# Fitting a nanobody to a MarR family regulator

A proline sits at the end of a helix on this target, offering a nonpolar ring and an exposed backbone carbonyl. The protein is a MarR family winged helix-turn-helix transcriptional regulator from Pseudomonadota, and the binder is a nanobody.

Target sequence: MASRKLSAIYDAALAPAGLTLAQYALMRAVKSNQPVSLTDLGRELELERSTVGRNVKVLERLGALALTRGSEDQREAVVMLTESGTTMLEAALPLWQGCQATIRNQLGTGLDETIQALMNVV

Starting nanobody: QVQLVESGGGLVQAGGSLRLSCAASGLTFSRSNLGWFRQAPGKEREFVAAIFVIGVAIYADSVKGRFTISRDNSKNTQYLQMNSLKPEDTAVYYCAARDLAYDLGFGEYHYWGQGTQVTVSS

This is the structural model for those sequences.
Amino acid sequence: MASRKLSAIYDAALAPAGLTLAQYALMRAVKSNQPVSLTDLGRELELERSTVGRNVKVLERLGALALTRGSEDQREAVVMLTESGTTMLEAALPLWQGCQATIRNQLGTGLDETIQALMNVV
Amino acid sequence: QVQLVESGGGLVQAGGSLRLSCAASGLTFSRSNLGWFRQAPGKEREFVAAIFVIGVAIYADSVKGRFTISRDNSKNTQYLQMNSLKPEDTAVYYCAARDLAYDLGFGEYHYWGQGTQVTVSS
Repeated sequence: MASRKLSAIYDAALAPAGLTLAQYALMRAVKSNQPVSLTDLGRELELERSTVGRNVKVLERLGALALTRGSEDQREAVVMLTESGTTMLEAALPLWQGCQATIRNQLGTGLDETIQALMNVV
Repeated sequence: QVQLVESGGGLVQAGGSLRLSCAASGLTFSRSNLGWFRQAPGKEREFVAAIFVIGVAIYADSVKGRFTISRDNSKNTQYLQMNSLKPEDTAVYYCAARDLAYDLGFGEYHYWGQGTQVTVSS
């Protein structure tokens, strides 16, 4: 209940930049770890590799992420932000920060740790 | 009730230019994320360009530097300026919109035009 409600609030706040909360979180993880394999990204986000793969494919189709396949040296496919993806992520940051501030004002500072824990589950 | 109508497609020689237009009725572009997609015969529909409510535009790598998306909110119309056209740009081009007051997450566009054919001859 609370997790879905918080996700919906963040999704609405991020939508003007073309992102859901899940997409924003994935792109932040890519920015922090790129070039990063789908396996490592799943570990970072605590998501199954298949879930990460589907989300990455959506963002690749939007032009926000690039996937490079392993070569004859057998490297696993790795993910990086494109220039467009970097632009989207940077434009989304103030929207995310504003949403954070609004929620903290409505819920009070005593709940900040609870909000952070719920956000990490997403 | 919602209609998106594309115009400006046609036949053009390689190196030439076209400007596609998409006018909307039944929804307001100023609060919508807007986009263009294309589909060549035998291929999946692919992303071309998007412009978001916050004014940020993004492009597929294959069209960066050649295509420009824009909108005129006073006319409820979006545009795709296509320069330096190549035969591989040949496709049906679709106008797409996501009304932020109505459409829920996942980055998918809810409303689509009928498509306009662009053919680039060598």

Every structure here is computed, and every verdict on binding is a prediction from a modelled interface score, with nothing measured. Numbering runs sequentially along each chain and follows no antibody scheme.

The proline is target Pro16, and the binder's CDR2 loop lies across it. Each variant is compared with the parent sequence, meaning the best design so far.

## N33S and F52Y

Binder Asn33, in CDR1, hydrogen-bonds to the backbone of target Ala15, while Phe52, in CDR2, rests against target Ala17, Gly18 and Met88. What happens if the first shortens and the second gains a hydroxyl?

The variant is far inferior by the score, and the model cannot place it reliably. Serine may be too short for the hydrogen bond, though either replacement could be responsible.

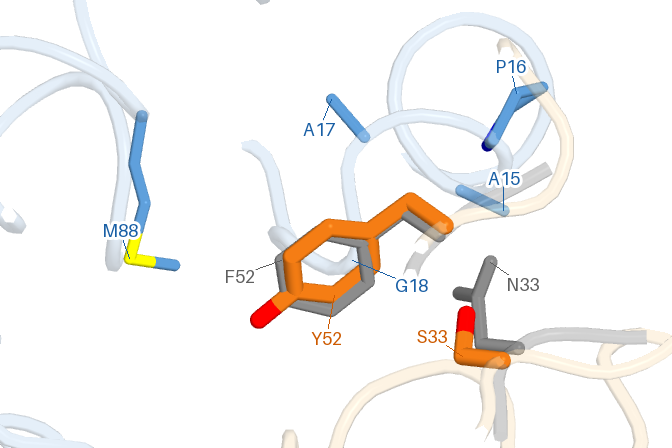
N33S and F52Y near target Ala15, Ala17, Gly18 and Met88, with old side chains gray, new ones orange and target residues blue. Here and below, any dashes link polar atoms that lie close in one sampled model; some don't hold up in repeat predictions, and the text doesn't count them.

## F52Y and I54L

Binder Ile54, in CDR2, forms a backbone hydrogen bond with target Pro16 and touches that residue, Ala17 and Ala91. How does leucine fare here, alongside tyrosine at the neighbouring Phe52 contact?

The modelled interaction gets much weaker, again without a dependable pose. Leucine branches farther from the backbone than isoleucine, which might spoil a close fit.

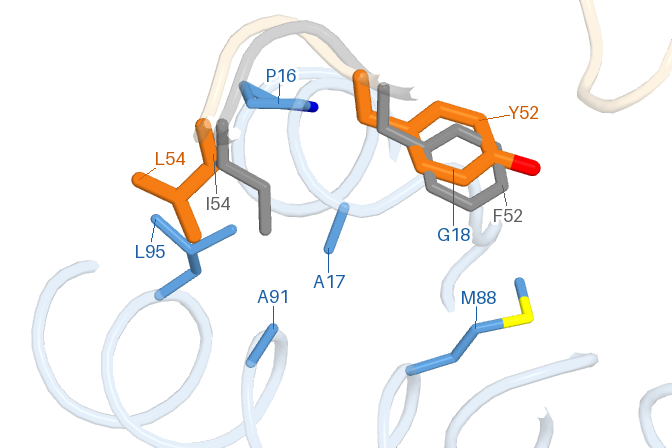
F52Y and I54L beside target Pro16, Ala17, Met88 and Ala91.

## L100I and F106G

In the binder's CDR3, Leu100 lies against target Ala15 and Pro16, and Phe106 grazes target Thr20, Gln23 and Val58. What comes of reshaping the leucine and removing the ring?

This variant is superior by the score and becomes the parent sequence. Ile100 keeps the same partners, and the Gly106 backbone hydrogen-bonds to target Gln23. Losing a little-used ring may let the loop approach, although the two replacements share the credit.

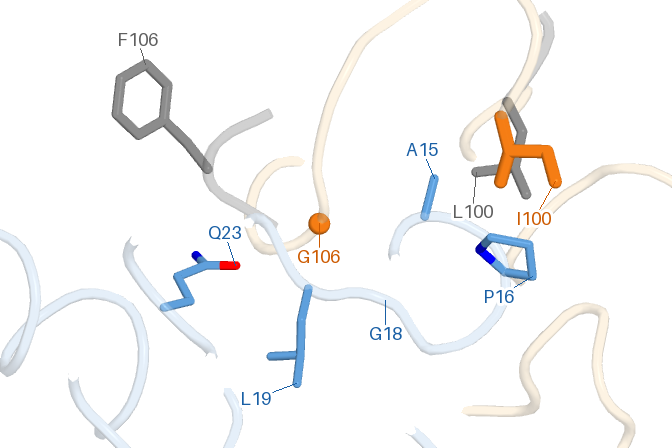
L100I and F106G near target Ala15, Pro16 and Gln23, with the old binder laid onto the new pose.

## F52Y and L104Y

Binder Phe52 covers target Ala17, Gly18 and Met88, whereas Leu104, in CDR3, only brushes target Ala8, Asp11 and Ala12. What do two tyrosines do?

The score is about level, so the parent sequence stays. Tyr52 retains the phenylalanine's contacts, Tyr104 skims target Asp11 and Thr20, and binder Asp61 comes near the like-charged target Glu83. Tyrosine evidently can fit at 52, which casts suspicion on N33S and I54L in the earlier pairs.

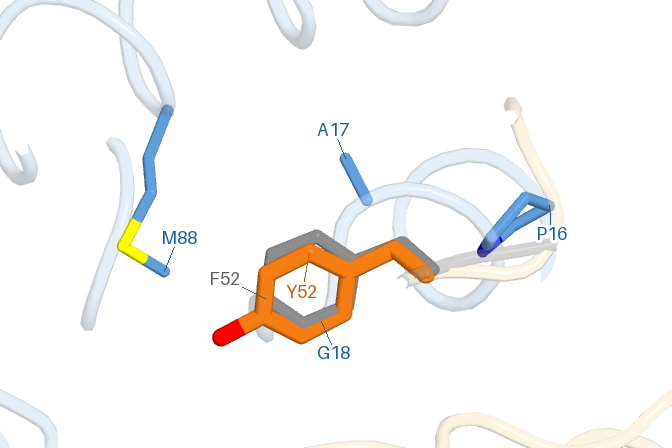
F52Y against target Pro16, Ala17, Gly18 and Met88.

## L104R and E108L

Binder Leu104 has only its glancing contacts, and Glu108, also in CDR3, has no consistent partner. What if the first becomes positive and the second nonpolar?

The modelled interaction gets stronger, and both replacements are carried forward. Arg104 finds no lasting contact in this model, and Leu108 just reaches target Val58. Such sparse contacts do not explain the gain.

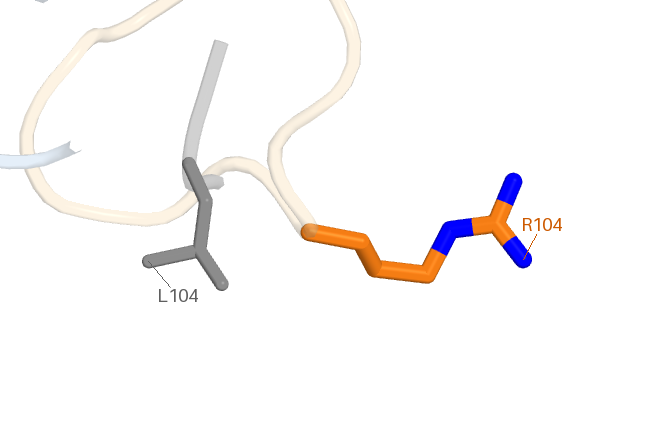
L104R, with the old binder laid onto the new pose and no target residue close enough to be drawn.

## V53L and G106N

Binder Val53, in CDR2, touches target Pro16 and shares a backbone hydrogen bond with it. Gly106 lies only lightly against target Thr20 and Gln23 in this parent's model. Is there room for larger side chains?

By the score, the result is far inferior. Leu53 preserves the proline contacts, and Asn106 grazes target Thr20, Gln23 and Val58. The contacts reveal little, but losing glycine's flexibility is one possible cost.

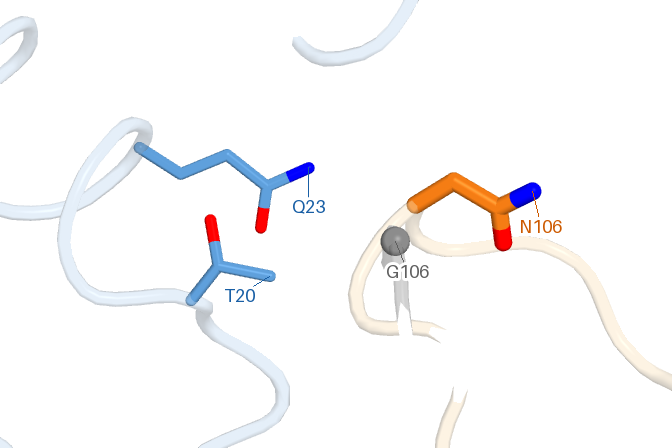
G106N next to target Thr20 and Gln23.

## V56I and I58T

In CDR2, binder Val56 touches target Ala91, and Ile58 lies along target Ser84, Thr87 and Met88. How does this helix respond to one larger side chain and one smaller, polar one?

The pair proves superior by the score and enters the parent sequence. Ile56 reaches target Thr87 as well as Ala91. Thr58 touches target Ser84 and Thr87 and hydrogen-bonds to Ser84, which loses its bond to the backbone of binder Tyr59.

Elsewhere, binder Phe47 gains contact with target Gly63, Ile54 with target Leu95, and Leu108 with target Arg61. Matching a hydroxyl to serine while extending the nonpolar contact plausibly seats the binder better.

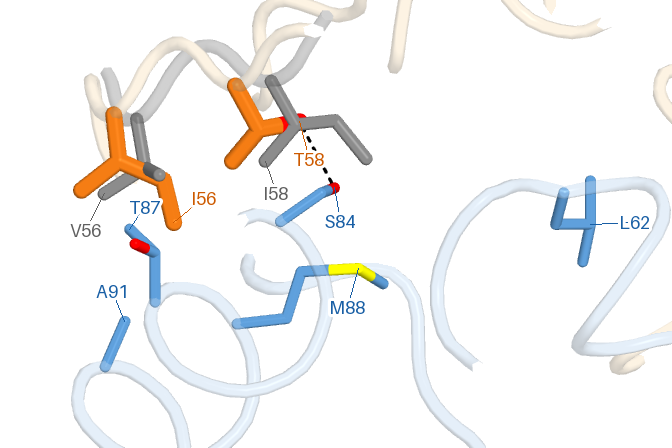
V56I and I58T along target Ser84, Thr87, Met88 and Ala91.

## F52R and G106N

Binder Phe52 occupies the patch around target Met88, and the Gly106 backbone bonds to target Gln23. What follows from arginine and asparagine in their places?

A much weaker modelled interaction follows, with no trustworthy pose. Burying a charge on a nonpolar patch is probably costly, and Asn106 may add to the trouble.

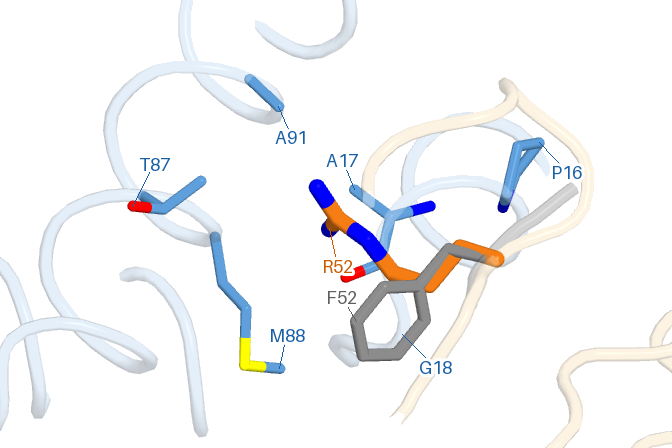
F52R near target Ala17, Gly18 and Met88, with the variant laid onto the earlier design's pose.

## I54M and G106R

Binder Ile54 now touches target Pro16, Ala17, Ala91 and Leu95, while Gly106 holds its bond to target Gln23. How do two long, flexible side chains compare?

They are far inferior by the score. Met54 keeps the same partners, but Arg106 loses the hydrogen bond and merely skims target Thr20 and Gln23. Binder Leu108 also leaves target Arg61, suggesting that bulk at 106 displaces CDR3.

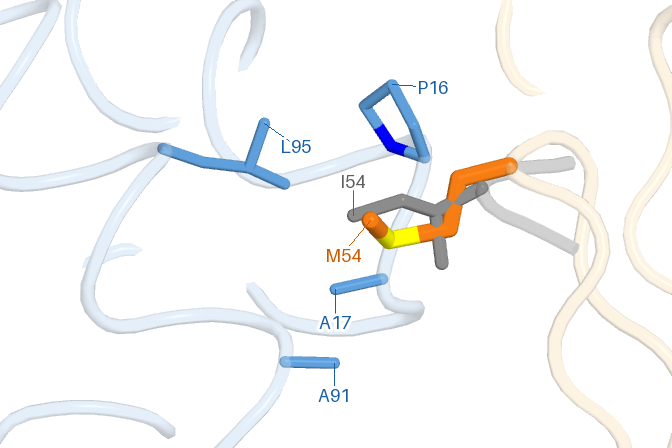
I54M among target Pro16, Ala17, Ala91 and Leu95.

## V53F and R104F

Binder Val53 sits against target Pro16, and Arg104 rests on target Ala12 in the current parent. Do aromatic rings suit these positions?

The modelled interaction weakens sharply, and no pose is reliable. Since tyrosine was tolerated at 104 earlier, crowding of the proline by Phe53 seems the likelier cause.

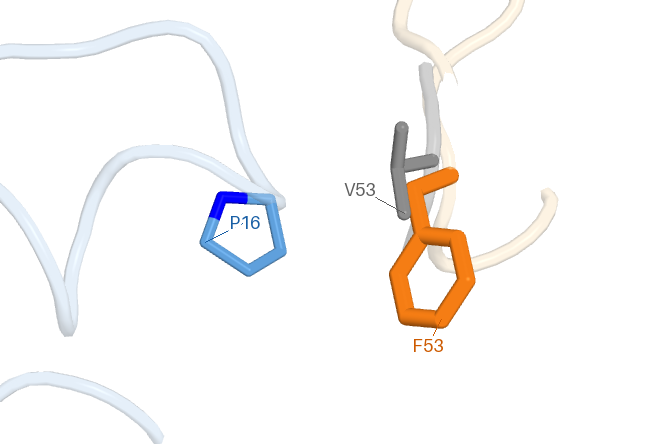
V53F beside target Pro16.

## I56V and G107A

Binder Ile56 contacts target Thr87 and Ala91, and Gly107, in CDR3, passes lightly over target Val58 and Leu62. What does one methyl group fewer at 56 and one more at 107 do?

The score marks this variant as far inferior. Val56 only grazes its partners, and Ala107 has no steady contact. Binder Thr58 and Gly106 lose their hydrogen bonds, and Leu108 slips off target Arg61. Valine served in earlier parents, so a distorted CDR3 may account for much of the loss.

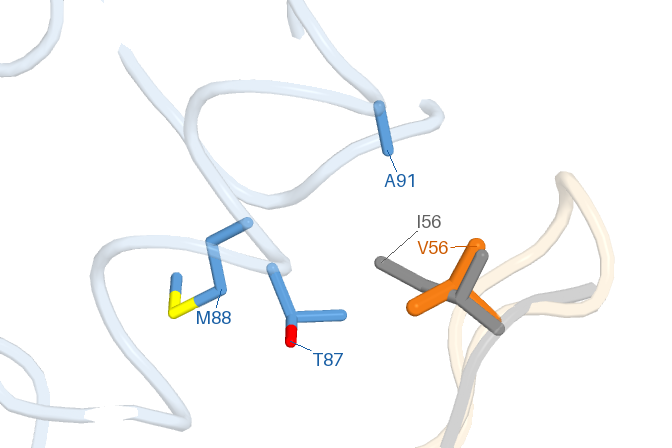
I56V near target Thr87, Met88 and Ala91.

## I54L and R104Q

Binder Ile54 nestles among target Pro16, Ala17, Ala91 and Leu95, and Arg104 meets target Ala12. What is the effect of an isomer at 54 and a neutral amide at 104?

The modelled interaction becomes much weaker. Leu54 keeps the backbone bond but loses target Ala17, and Gln104 finds no stable partner. Isoleucine's shape probably matters, though the lost arginine may count too.

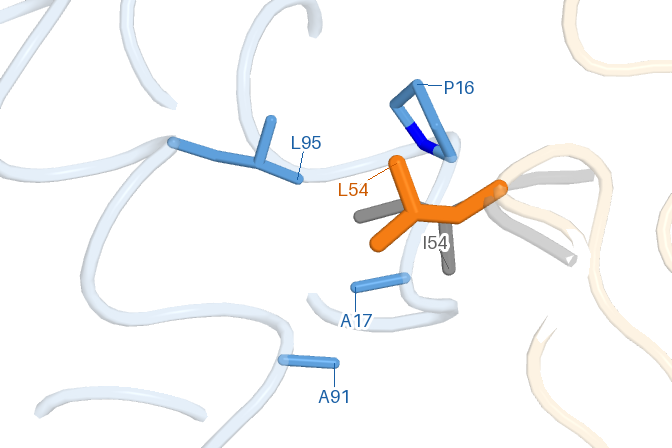
I54L with target Pro16, Ala17, Ala91 and Leu95.

## N33Y and F52L

Binder Asn33 bonds to the target Ala15 backbone, and Phe52 spans target Ala17, Gly18 and Met88. What if position 33 gains a ring while 52 loses one?

This combination is far inferior by the score and cannot be placed with confidence. Tyrosine may be too bulky for the asparagine's bond, and leucine may underfill the patch.

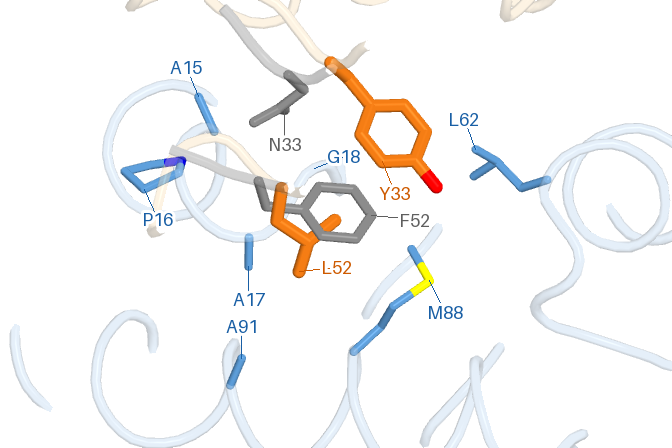
N33Y and F52L near target Ala15, Ala17, Gly18 and Met88.

## I54A and I100L

Binder Ile54 links target Pro16 and Ala17 to Ala91 and Leu95, while Ile100 touches target Ala15 and Pro16. How does trimming the first and returning the second to leucine play out?

It leaves the modelled interaction much weaker. Leu100 keeps both partners, but Ala54 retains only target Pro16. Binder Ile56 and Thr58 pick up target Met88, and Thr58 loses target Thr87 and its Ser84 hydrogen bond. Binder Asp61 moves away from target Glu83, yet that relief apparently cannot offset the gap at 54.

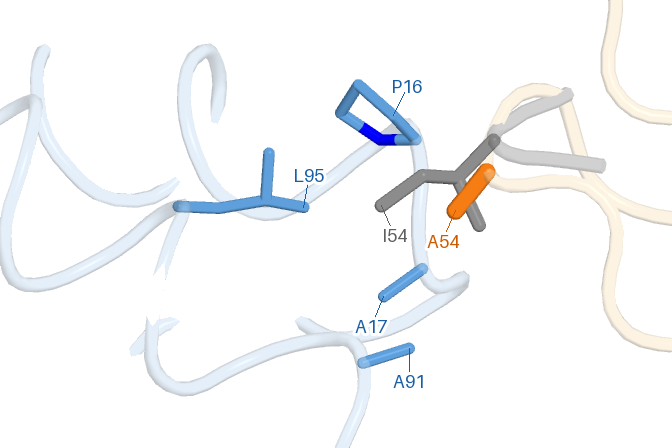
I54A facing target Pro16, Ala17, Ala91 and Leu95.

## V53I and I54L

Binder Val53 and Ile54 both touch target Pro16 and bond to its backbone. How do two conservative replacements fare here?

The variant scores as far inferior, without a credible pose. Leu54 again accompanies a large loss, suggesting a shape-sensitive fit, although Ile53 may contribute.

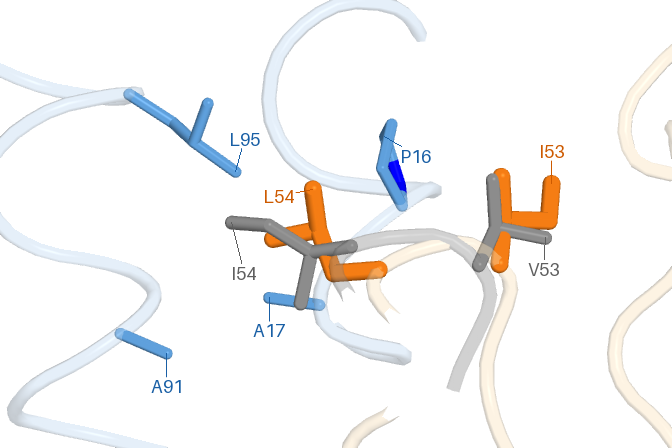
V53I and I54L around target Pro16, Ala17, Ala91 and Leu95.

## F52L and T58I

Binder Phe52 covers target Ala17, Gly18 and Met88, and Thr58 touches target Thr87 and bonds to Ser84. What happens when both become aliphatic?

The modelled interaction gets far weaker. Leu52 reaches only target Ala17. Ile58 touches target Ser84 and Met88, and the binder Tyr59 backbone takes back the Ser84 bond. Binder Ile54, Ile56 and Leu108 lose target Ala17, Ala91 and Arg61, respectively. The ring may therefore help position its neighbours.

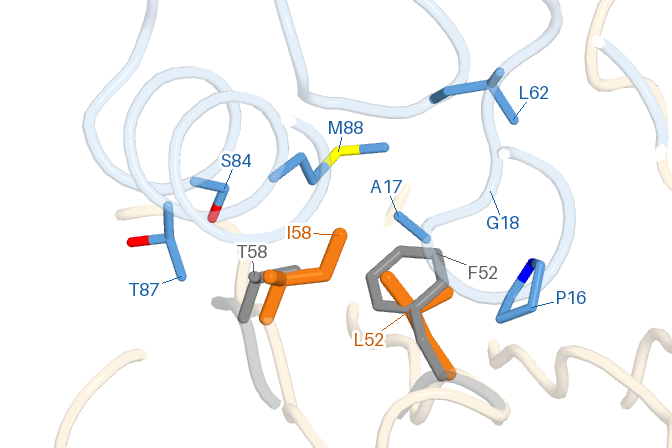
F52L and T58I near target Ala17, Gly18, Ser84 and Met88.

## What this target wants from a binder

The best design is the V56I and I58T variant, which also carries L100I, F106G, L104R and E108L. It is far superior to the start by the score, with a confidently predicted interface.

Final nanobody: QVQLVESGGGLVQAGGSLRLSCAASGLTFSRSNLGWFRQAPGKEREFVAAIFVIGIATYADSVKGRFTISRDNSKNTQYLQMNSLKPEDTAVYYCAARDIAYDRGGGLYHYWGQGTQVTVSS

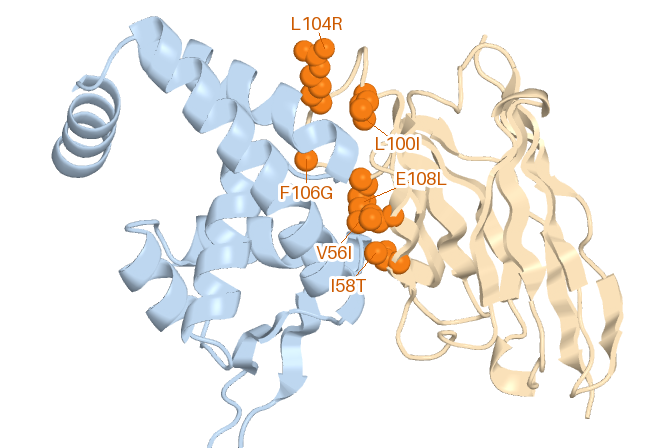
The whole final complex, with the target pale blue, the binder pale orange and side chains that differ from the start as orange spheres.

The predictions favor a CDR2 that grips target Pro16 through the backbone of binder Val53 and Ile54, with Ile54 extending to target Ala91 and Leu95. They favor an aromatic ring at binder position 52 over target Ala17, Gly18 and Met88, and Asn33 bonding to target Ala15. Along the adjoining target helix, nonpolar binder Ile56 suits Thr87 and Ala91, and the hydroxyl of binder Thr58 suits Ser84.

In CDR3, the favored pattern is Ile100 against target Ala15 and Pro16, Arg104 by target Ala12, and Leu108 against target Arg61 and Leu62. Glycines at binder positions 106 and 107 appear to let the backbone reach target Gln23. The framework, never varied, adds Phe47 against target Leu62 and salt bridges from Glu44 to target Lys57 and from Lys64 to target Glu83.

The predictions disfavor replacing binder Asn33 or Ile54, enlarging Val53, putting leucine or arginine at 52, and adding side chains at 106 or 107. Because all replacements came in pairs, each single-position preference remains an inference.